# A nanobody against the strands and loops of an S-protein homolog

The surface that the nanobody covered on its target, an S-protein homolog from Linum tenue, lay mostly near the end of the target chain. Two short stretches of strand and the loop between them offered leucines, a methionine, prolines and a tyrosine, with an aspartate and an arginine alongside.

Target sequence: MIIIMARPSDSMAAAVYITNLLSEEILTVHCQSKDDDLGGHAVAVGATYHWDFGTNLRTLFWCKLAIEDKRIFFVAYDDDSREPGFGSWAACDDRLYGMPQDRLPFLKALWT

Starting nanobody: QVQLVETGGGLVQAGGSLRLSCVASGGLSSVDTAGWFRQAPGKERDFVAGILIRIGQAYYQDSVKGRFTISRDNAKNTVYLQMNSLKPEDTAVYYCKADVEISPYTVEKEEVWGRGTLVTVSS

In silico complex, binder last:
């Protein structure tokens, strides 16, 4: 008889953080996945919007950021980022930066 | 063109402090992000600390939080790493890195590395 030992799920808790580092403007954030629409959120200067989720699904979140008449569309979390950290993003006056835990912040996108 | 030169490495006893400097010839005005990495013998190069040059926002690996402080001085075109409460495990070659803006219209960057400076922490 072959005994198959089930291990507890190796699911990771994950979160996405979007921080408004603009000088003066309120940041509008609207993120969604295939199954969840997180709705629009106004994020004050210096504030952070975040949400937590389990990663035992094929999770993909994409987001629209808006200020006045400029927009950014970007992928905020993709399942192939499987480290035990979180997706962290900083919106600045001229661009959006990714803020990983294990490497330099990087330029993700420009306002259009 | 941006080139990076690290200084300030050396030998120090555990519990001591060192301050590393990274001078950016060509200046910091076109540098988007900069930071420090370290490589211990036989190991991969690991992230230590980073900074968004324009706004001064710092970012740290968990193992150095509270002990290390990254900063920059735009007038001197220099990025600093103040290292306090040093441990033998901090022994490594420390490298400065900068991501330099190629164009204001793209996300492309030029990665620039310094040659490194050795930090040895004796027990």
């Amino acid at each position: 008889m072959i005994i198959i030992m089930a291990r507890p799920s190796d699911s990771m808790a994950a979160a996405v953080y979007i921080t408004n580092l603009l000088s003066e403007e309120i940041l509008t954030v609207h993120c969604q996945s295939k199954d969840d629409d997180l709705g629009g959120h106004a994020v004050a200067v210096g504030a952070t919007y975040h949400w937590d989720f389990g990663t035992n699904l094929r999770t993909l979140f994409w987001c629209k950021l808006a200020i006045e008449d400029k927009r950014i569309f970007f992928v905020a979390y993709d399942d192939d980022s499987r480290e035990p950290g979180f997706g962290s993003w900083a919106a600045c006056d001229d661009r959006l930066y990714g803020m990983p835990q294990d490497r330099l912040p990087f330029l993700k996108a420009l306002w259009t | 063109q941006v080139q990076l030169v690290e200084t300030g490495g050396g030998l120090v006893q555990a519990g001591g402090s060192l301050r590393l400097s990274c001078v950016a010839s060509g200046g910091l005005s076109s540098v988007d992000t900069a930071g420090w990495f370290r490589q211990a013998p036989g190991k991969e190069r690991d992230f230590v600390a980073g900074i968004l040059i324009r706004i001064g926002q710092a970012y740290y690996q968990d193992s150095v939080k509270g002990r290390f402080t990254i900063s920059r001085d735009n007038a001197k075109n220099t990025v600093y790493l103040q290292m306090n409460s040093l441990k033998p495990e901090d022994t490594a070659v420390y490298y400065c890195k900068a991501d330099v803006e190629i164009s204001p219209y793209t996300v492309e960057k030029e990665e620039v590395w310094g040659r490194g400076t050795l930090v040895t922490v004796s027990s």

Numbering runs sequentially along each chain and follows no antibody scheme. At the start, the binder's CDR1 and CDR2 loops lay against the target's Tyr97, Met99 and Pro105, while its framework phenylalanines covered the loop around the target's Leu104. The binder's Asp32 and Glu101 formed salt bridges with the target's Arg95.

All structures and binding changes here were computed, and none was checked by experiment. In each round, a script mutated the incumbent, the best binder so far, and the variant was compared with it.

## Where CDR1 and CDR2 met the target

Round 1 put valine in place of Ala34 in CDR1, a mutation predicted to be harmful. The alanine had only grazed the target's Leu104, and the valine variant could not be placed reliably on the target. Perhaps there was little room for a branched side chain. The starting design stayed.

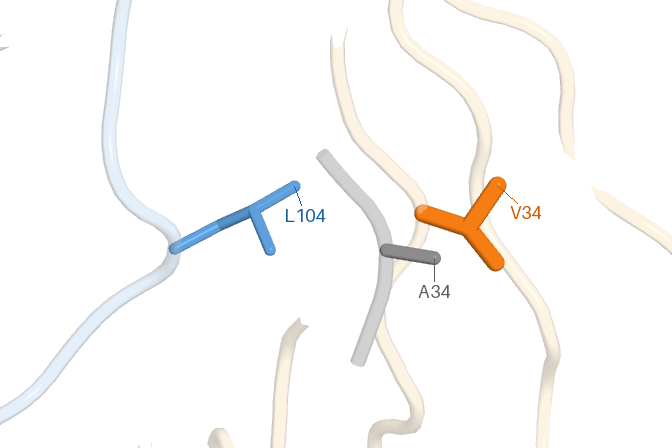
Valine in place of Ala34 near the target's Leu104, with the old side chain gray, the new one orange and target residues blue. In every panel, a dashed line is a polar contact in that particular model; the discussion ignores those that don't recur across predictions.

Round 2 combined tyrosine in place of Arg54 with leucine in place of Ile55, both in CDR2, and was expected to hurt. The arginine had formed a salt bridge with the target's Asp94, and the isoleucine had rested on its Leu21. No dependable complex emerged, and the pair was dropped. Lost charge pairing was plausible, but this round could not separate the mutations.

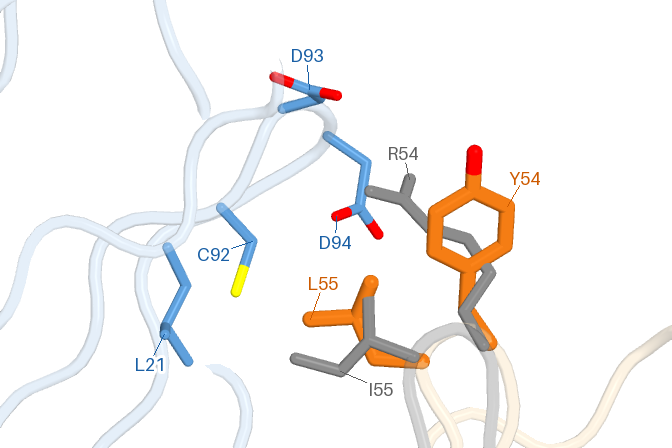
Tyrosine in place of Arg54 and leucine in place of Ile55, with the target's Leu21 and Asp94.

Glutamate in place of Thr33, in CDR1, was predicted to be harmful in round 3. Threonine had packed against the target's Tyr97 and Pro105 and hydrogen-bonded to that proline's backbone. The variant's position was uncertain, and it was discarded. A longer, charged side chain probably suited these nonpolar rings poorly.

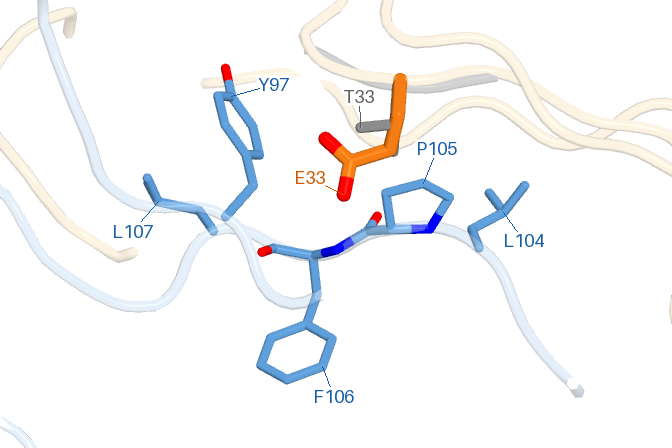
Glutamate in place of Thr33, laid onto the earlier design's pose, with the target's Tyr97, Leu104 and Pro105.

In round 4, phenylalanine in place of Leu52 in CDR2 was expected to hurt. Leucine had nestled against the target's Tyr97, Met99 and Pro105, whereas the variant found no convincing fit. Both residues are hydrophobic, so the ring's bulk and shape were the likelier problem. Leucine stayed.

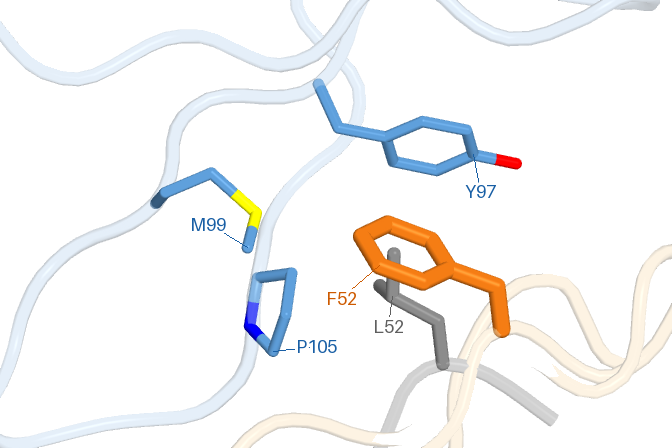
Phenylalanine in place of Leu52, with the target's Tyr97, Met99 and Pro105.

## Around Leu110, Asp94 and Leu104 of the target

Round 5 tried threonine in place of Tyr105 in CDR3, which was predicted to be harmless. Either residue only brushed the target's Leu110, suggesting that the ring contributed little. Elsewhere, the binder's Leu52 lost contact with the target's Met99. With no advantage, the mutation was not kept.

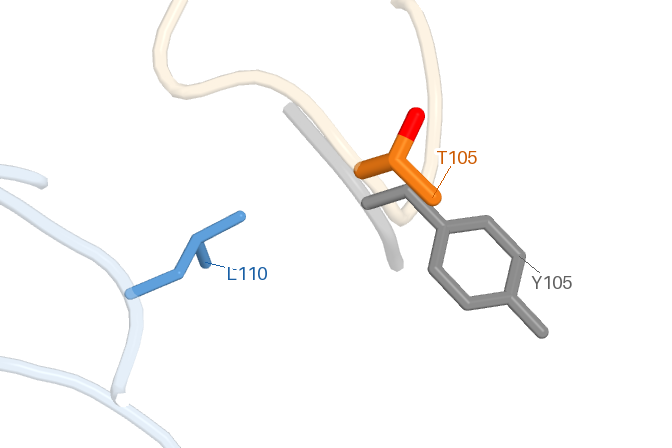
Threonine in place of Tyr105, with the target's Leu110.

Isoleucine in place of Arg54 came in round 6 and was expected to hurt. This CDR2 mutation removed the positive charge that had paired with the target's Asp94, and left the binding arrangement unresolved. A hydrocarbon side chain was probably a poor partner for a carboxylate, and arginine remained.

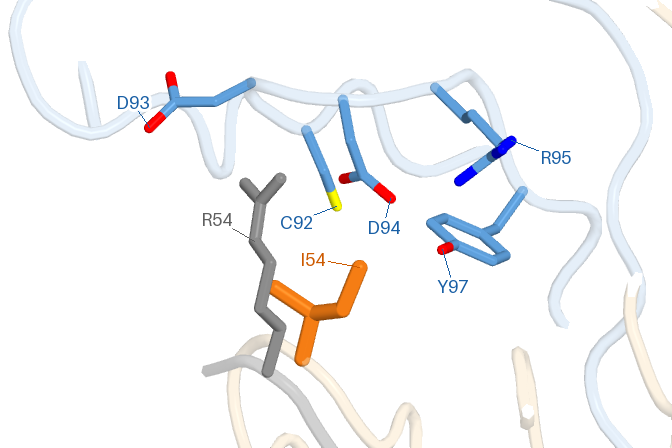
Isoleucine in place of Arg54, with the target's Asp94, Arg95 and Tyr97.

Round 7 placed phenylalanine at CDR1's position 34, in place of Ala34, and the prediction was that it would hurt. Alanine's faint contact with the target's Leu104 gave way to a complex too uncertain to interpret. Together with the valine result, this suggested a position that needed to stay small. The starting design remained the incumbent.

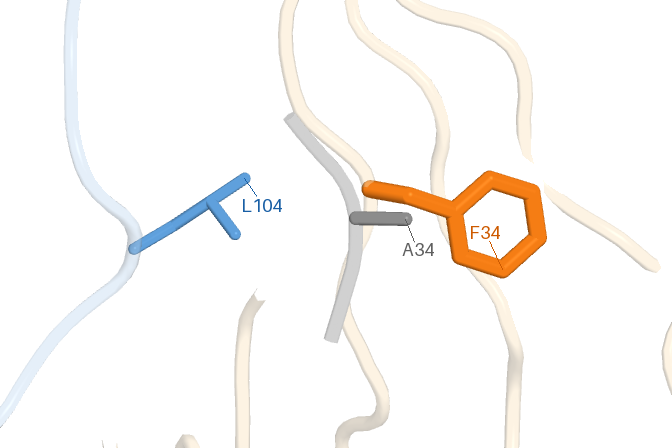
Phenylalanine in place of Ala34, with the target's Leu104.

## Along the target's loop from Met99 to Leu107

Round 8 introduced histidine in place of Tyr59 in CDR2, and it was expected to help greatly. Tyrosine had packed on the target's Met99. Histidine kept that contact, added the target's Pro100 and Pro105, and hydrogen-bonded to the Pro100 backbone. Its smaller ring can donate a hydrogen bond from nitrogen, and apparently fitted closer to the loop. This variant became the incumbent.

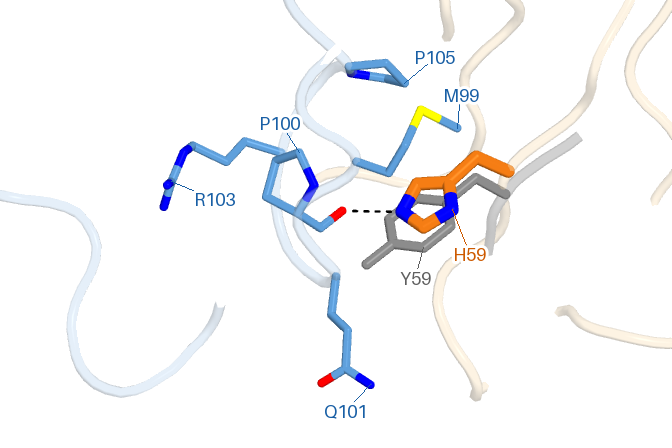
Histidine in place of Tyr59, with the target's Met99, Pro100 and Pro105.

In round 9, glutamine in place of Lys109 in CDR3 was predicted to make little difference. Lysine had skimmed the target's Phe106, while glutamine settled against its Leu107. The new contact brought no clear computed benefit, so the incumbent kept lysine.

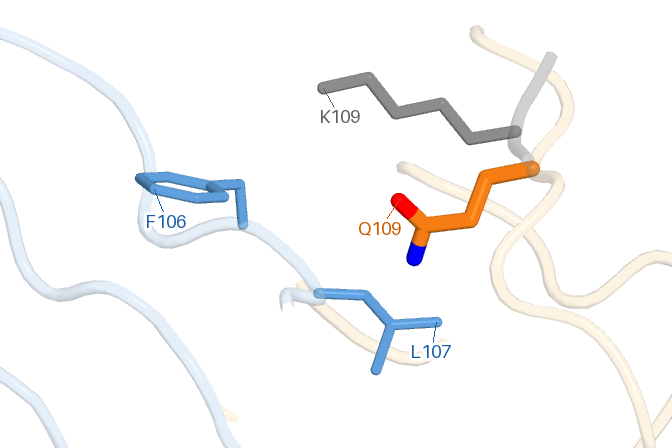
Glutamine in place of Lys109, with the target's Phe106 and Leu107.

Round 10 tested tyrosine in place of Arg54 on its own, a CDR2 mutation predicted to be harmful. Arginine had bridged to the target's Asp94, although it also lay near the like-charged Arg95. Tyrosine merely packed on Asp94, and the binder's Val107 gained contact with the target's Lys108. Neither that packing nor relief from repulsion seemed to repay the lost salt bridge, so arginine stayed.

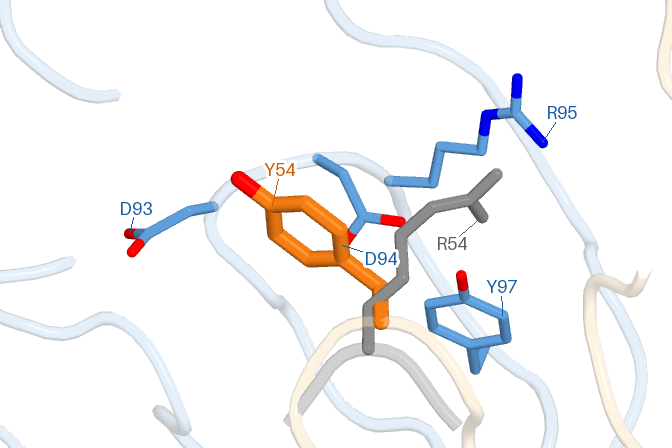
Tyrosine in place of Arg54, with the target's Asp94 and Arg95.

Round 11 paired alanine in place of Gly35 in CDR1 with leucine in place of Gly50 in CDR2, and was expected to hurt badly. Both glycines had lain lightly against the target's Leu104, with Gly50 also near its Pro105. The variant yielded no trustworthy complex and was set aside. Glycine may have left room for the target's loop, though either mutation could have been responsible.

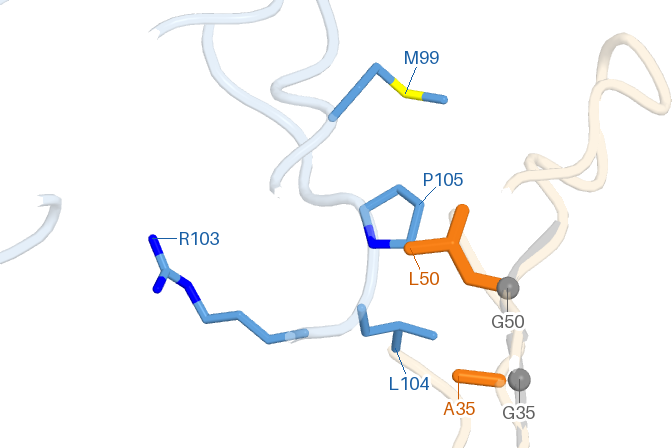
Leucine in place of Gly50 and alanine in place of Gly35, laid onto the earlier design's pose, with the target's Leu104 and Pro105.

## The face formed by the target's Leu21, Arg95, Tyr97 and Met99

Tyrosine in place of Gln57 in CDR2 was predicted to be helpful in round 12. Glutamine had touched the target's Leu21, and tyrosine reached both Leu21 and Met99. A broad aromatic ring probably covered these hydrophobic side chains better than an amide did. The new incumbent carried Tyr57 and His59.

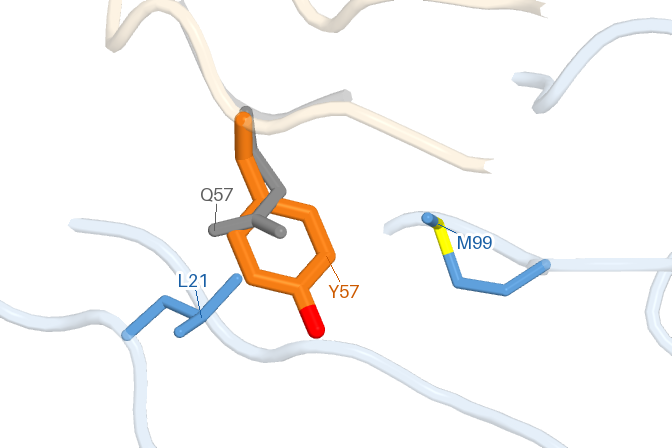
Tyrosine in place of Gln57, with the target's Leu21 and Met99.

Round 13 brought isoleucine in place of Leu52 in CDR2 and threonine in place of Tyr105 in CDR3, together predicted to be harmless. Isoleucine preserved the packing on the target's Tyr97, Met99 and Pro105, and threonine, like tyrosine, scarcely reached its Leu110. The binder's Thr33 lost contact with the target's Leu104, and its Phe47 and His59 with the target's Pro105. A similarly sized aliphatic residue thus seemed acceptable at 52, but the incumbent stood.

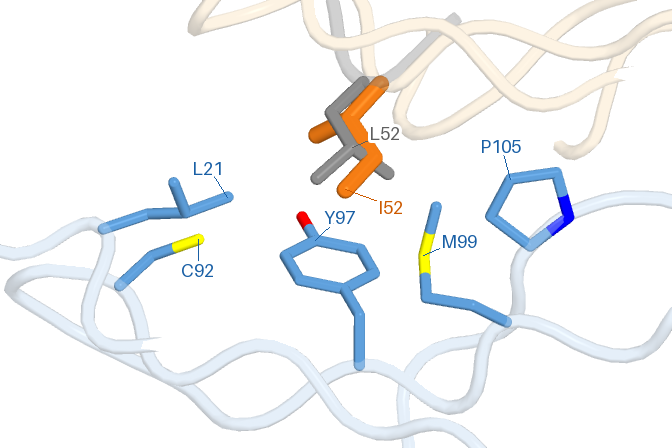
Isoleucine in place of Leu52, with the target's Tyr97, Met99 and Pro105.

For round 14, isoleucine in place of Asp32 in CDR1 and glutamine in place of Leu52 in CDR2 were expected to do major harm. One removed a salt bridge to the target's Arg95, and the other put a polar amide where leucine had met its Tyr97, Met99 and Pro105. Either could have mattered. No credible arrangement was found, and neither was retained.

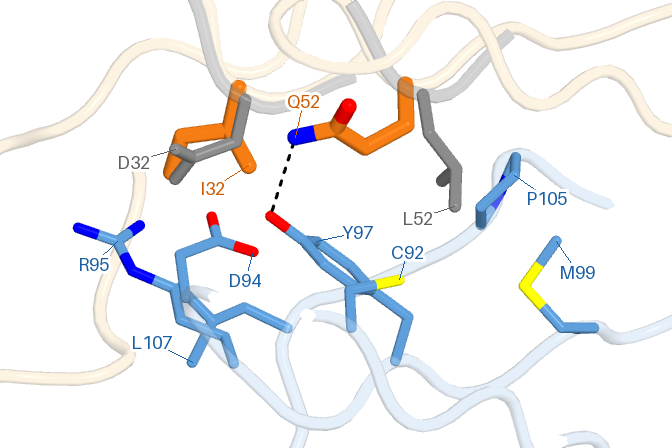
Glutamine in place of Leu52 and isoleucine in place of Asp32, with the target's Arg95, Tyr97, Met99 and Pro105.

Round 15 used proline in place of Tyr57 in CDR2 and arginine in place of Glu101 in CDR3, a combination predicted to be very harmful. Proline kept the target's Leu21 but lost Met99, while arginine turned a salt bridge with the target's Arg95 into a meeting of like charges. The binder's Ile55 shifted from the target's Leu21 to Cys92, and its Phe47 left the target's Pro105. Repulsion and reduced packing may both have contributed, and the pair was rejected.

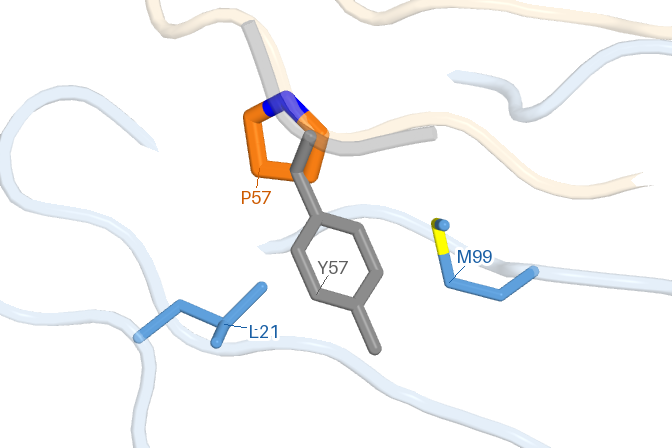
Proline in place of Tyr57, with the target's Leu21 and Met99.

Glutamine in place of Leu52, alone in round 16, was expected to hurt severely. Without this CDR2 leucine against the target's Tyr97, Met99 and Pro105, the model could not settle on a complex. Burying an amide there was probably costly. This mutation could account for round 14 by itself, leaving the importance of the binder's Asp32 unsettled. The incumbent was unchanged.

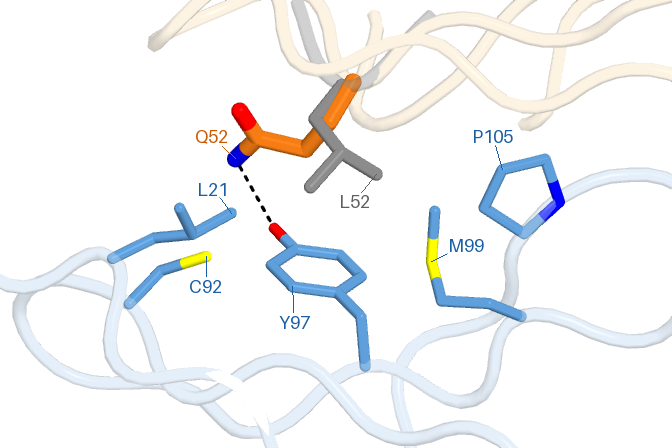
Glutamine in place of Leu52, with the target's Tyr97, Met99 and Pro105.

Round 17 joined valine in place of Thr33 in CDR1 with glutamine in place of Lys109 in CDR3, and was predicted to be helpful. Valine kept threonine's packing on the target's Tyr97, Leu104 and Pro105 but gave up the backbone hydrogen bond. Glutamine again traded a glancing contact with the target's Phe106 for packing on Leu107, while the binder's His59 stopped packing on the target's Pro100. Since glutamine alone had been neutral in an earlier incumbent, valine's nonpolar surface was the likelier source of the gain, though it was never tested alone. Both were kept.

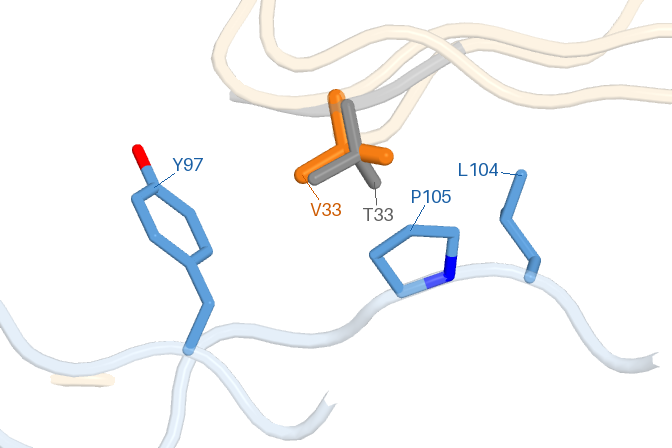
Valine in place of Thr33, with the target's Tyr97, Leu104 and Pro105.

## The whole interface

The best design overall carried Val33, Tyr57, His59 and Gln109. It was predicted to bind far better than the starting nanobody, with a confidently modelled interface.

Final nanobody: QVQLVETGGGLVQAGGSLRLSCVASGGLSSVDVAGWFRQAPGKERDFVAGILIRIGYAHYQDSVKGRFTISRDNAKNTVYLQMNSLKPEDTAVYYCKADVEISPYTVEQEEVWGRGTLVTVSS

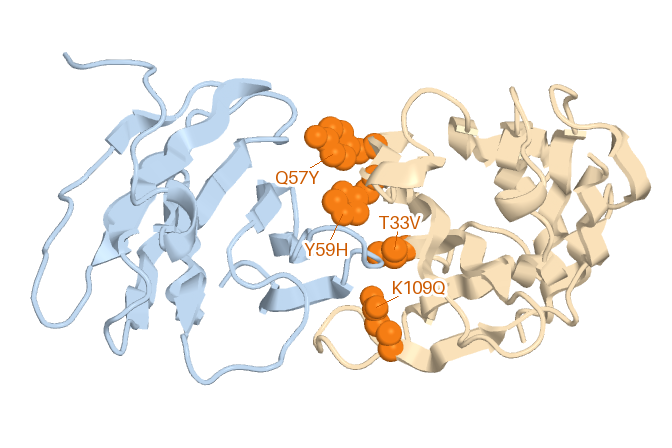
The final complex, with the target pale blue, the binder pale orange and side chains that differ from the start as orange spheres.

The predictions favored close nonpolar packing around the target's Tyr97, Met99, Leu104 and Pro105. On the binder, that meant leucine or isoleucine at 52 and probably valine at 33, supported by the unmutated Phe37 and Phe47. They also favored tyrosine at 57, spanning the target's Leu21 and Met99, and above all histidine at 59, hydrogen-bonding to the target's Pro100 backbone.

The target's Arg95 was paired with acidic residues at binder positions 32 and 101, although neither was tested alone. Arginine was preferred at 54, but its salt bridge to the target's Asp94 was absent from the final model, so the reason remained uncertain. Binder positions 105 and 109 appeared tolerant.

The predictions argued against enlarging the binder's Ala34, enlarging Gly35 and Gly50 together, placing glutamate at 33, or putting an aromatic ring or polar amide at 52. Proline at 57 combined with a positive charge at 101 was also disfavored. Overall, they favored side chains sized to the target's hydrophobic surface, with polar groups placed where they had a partner.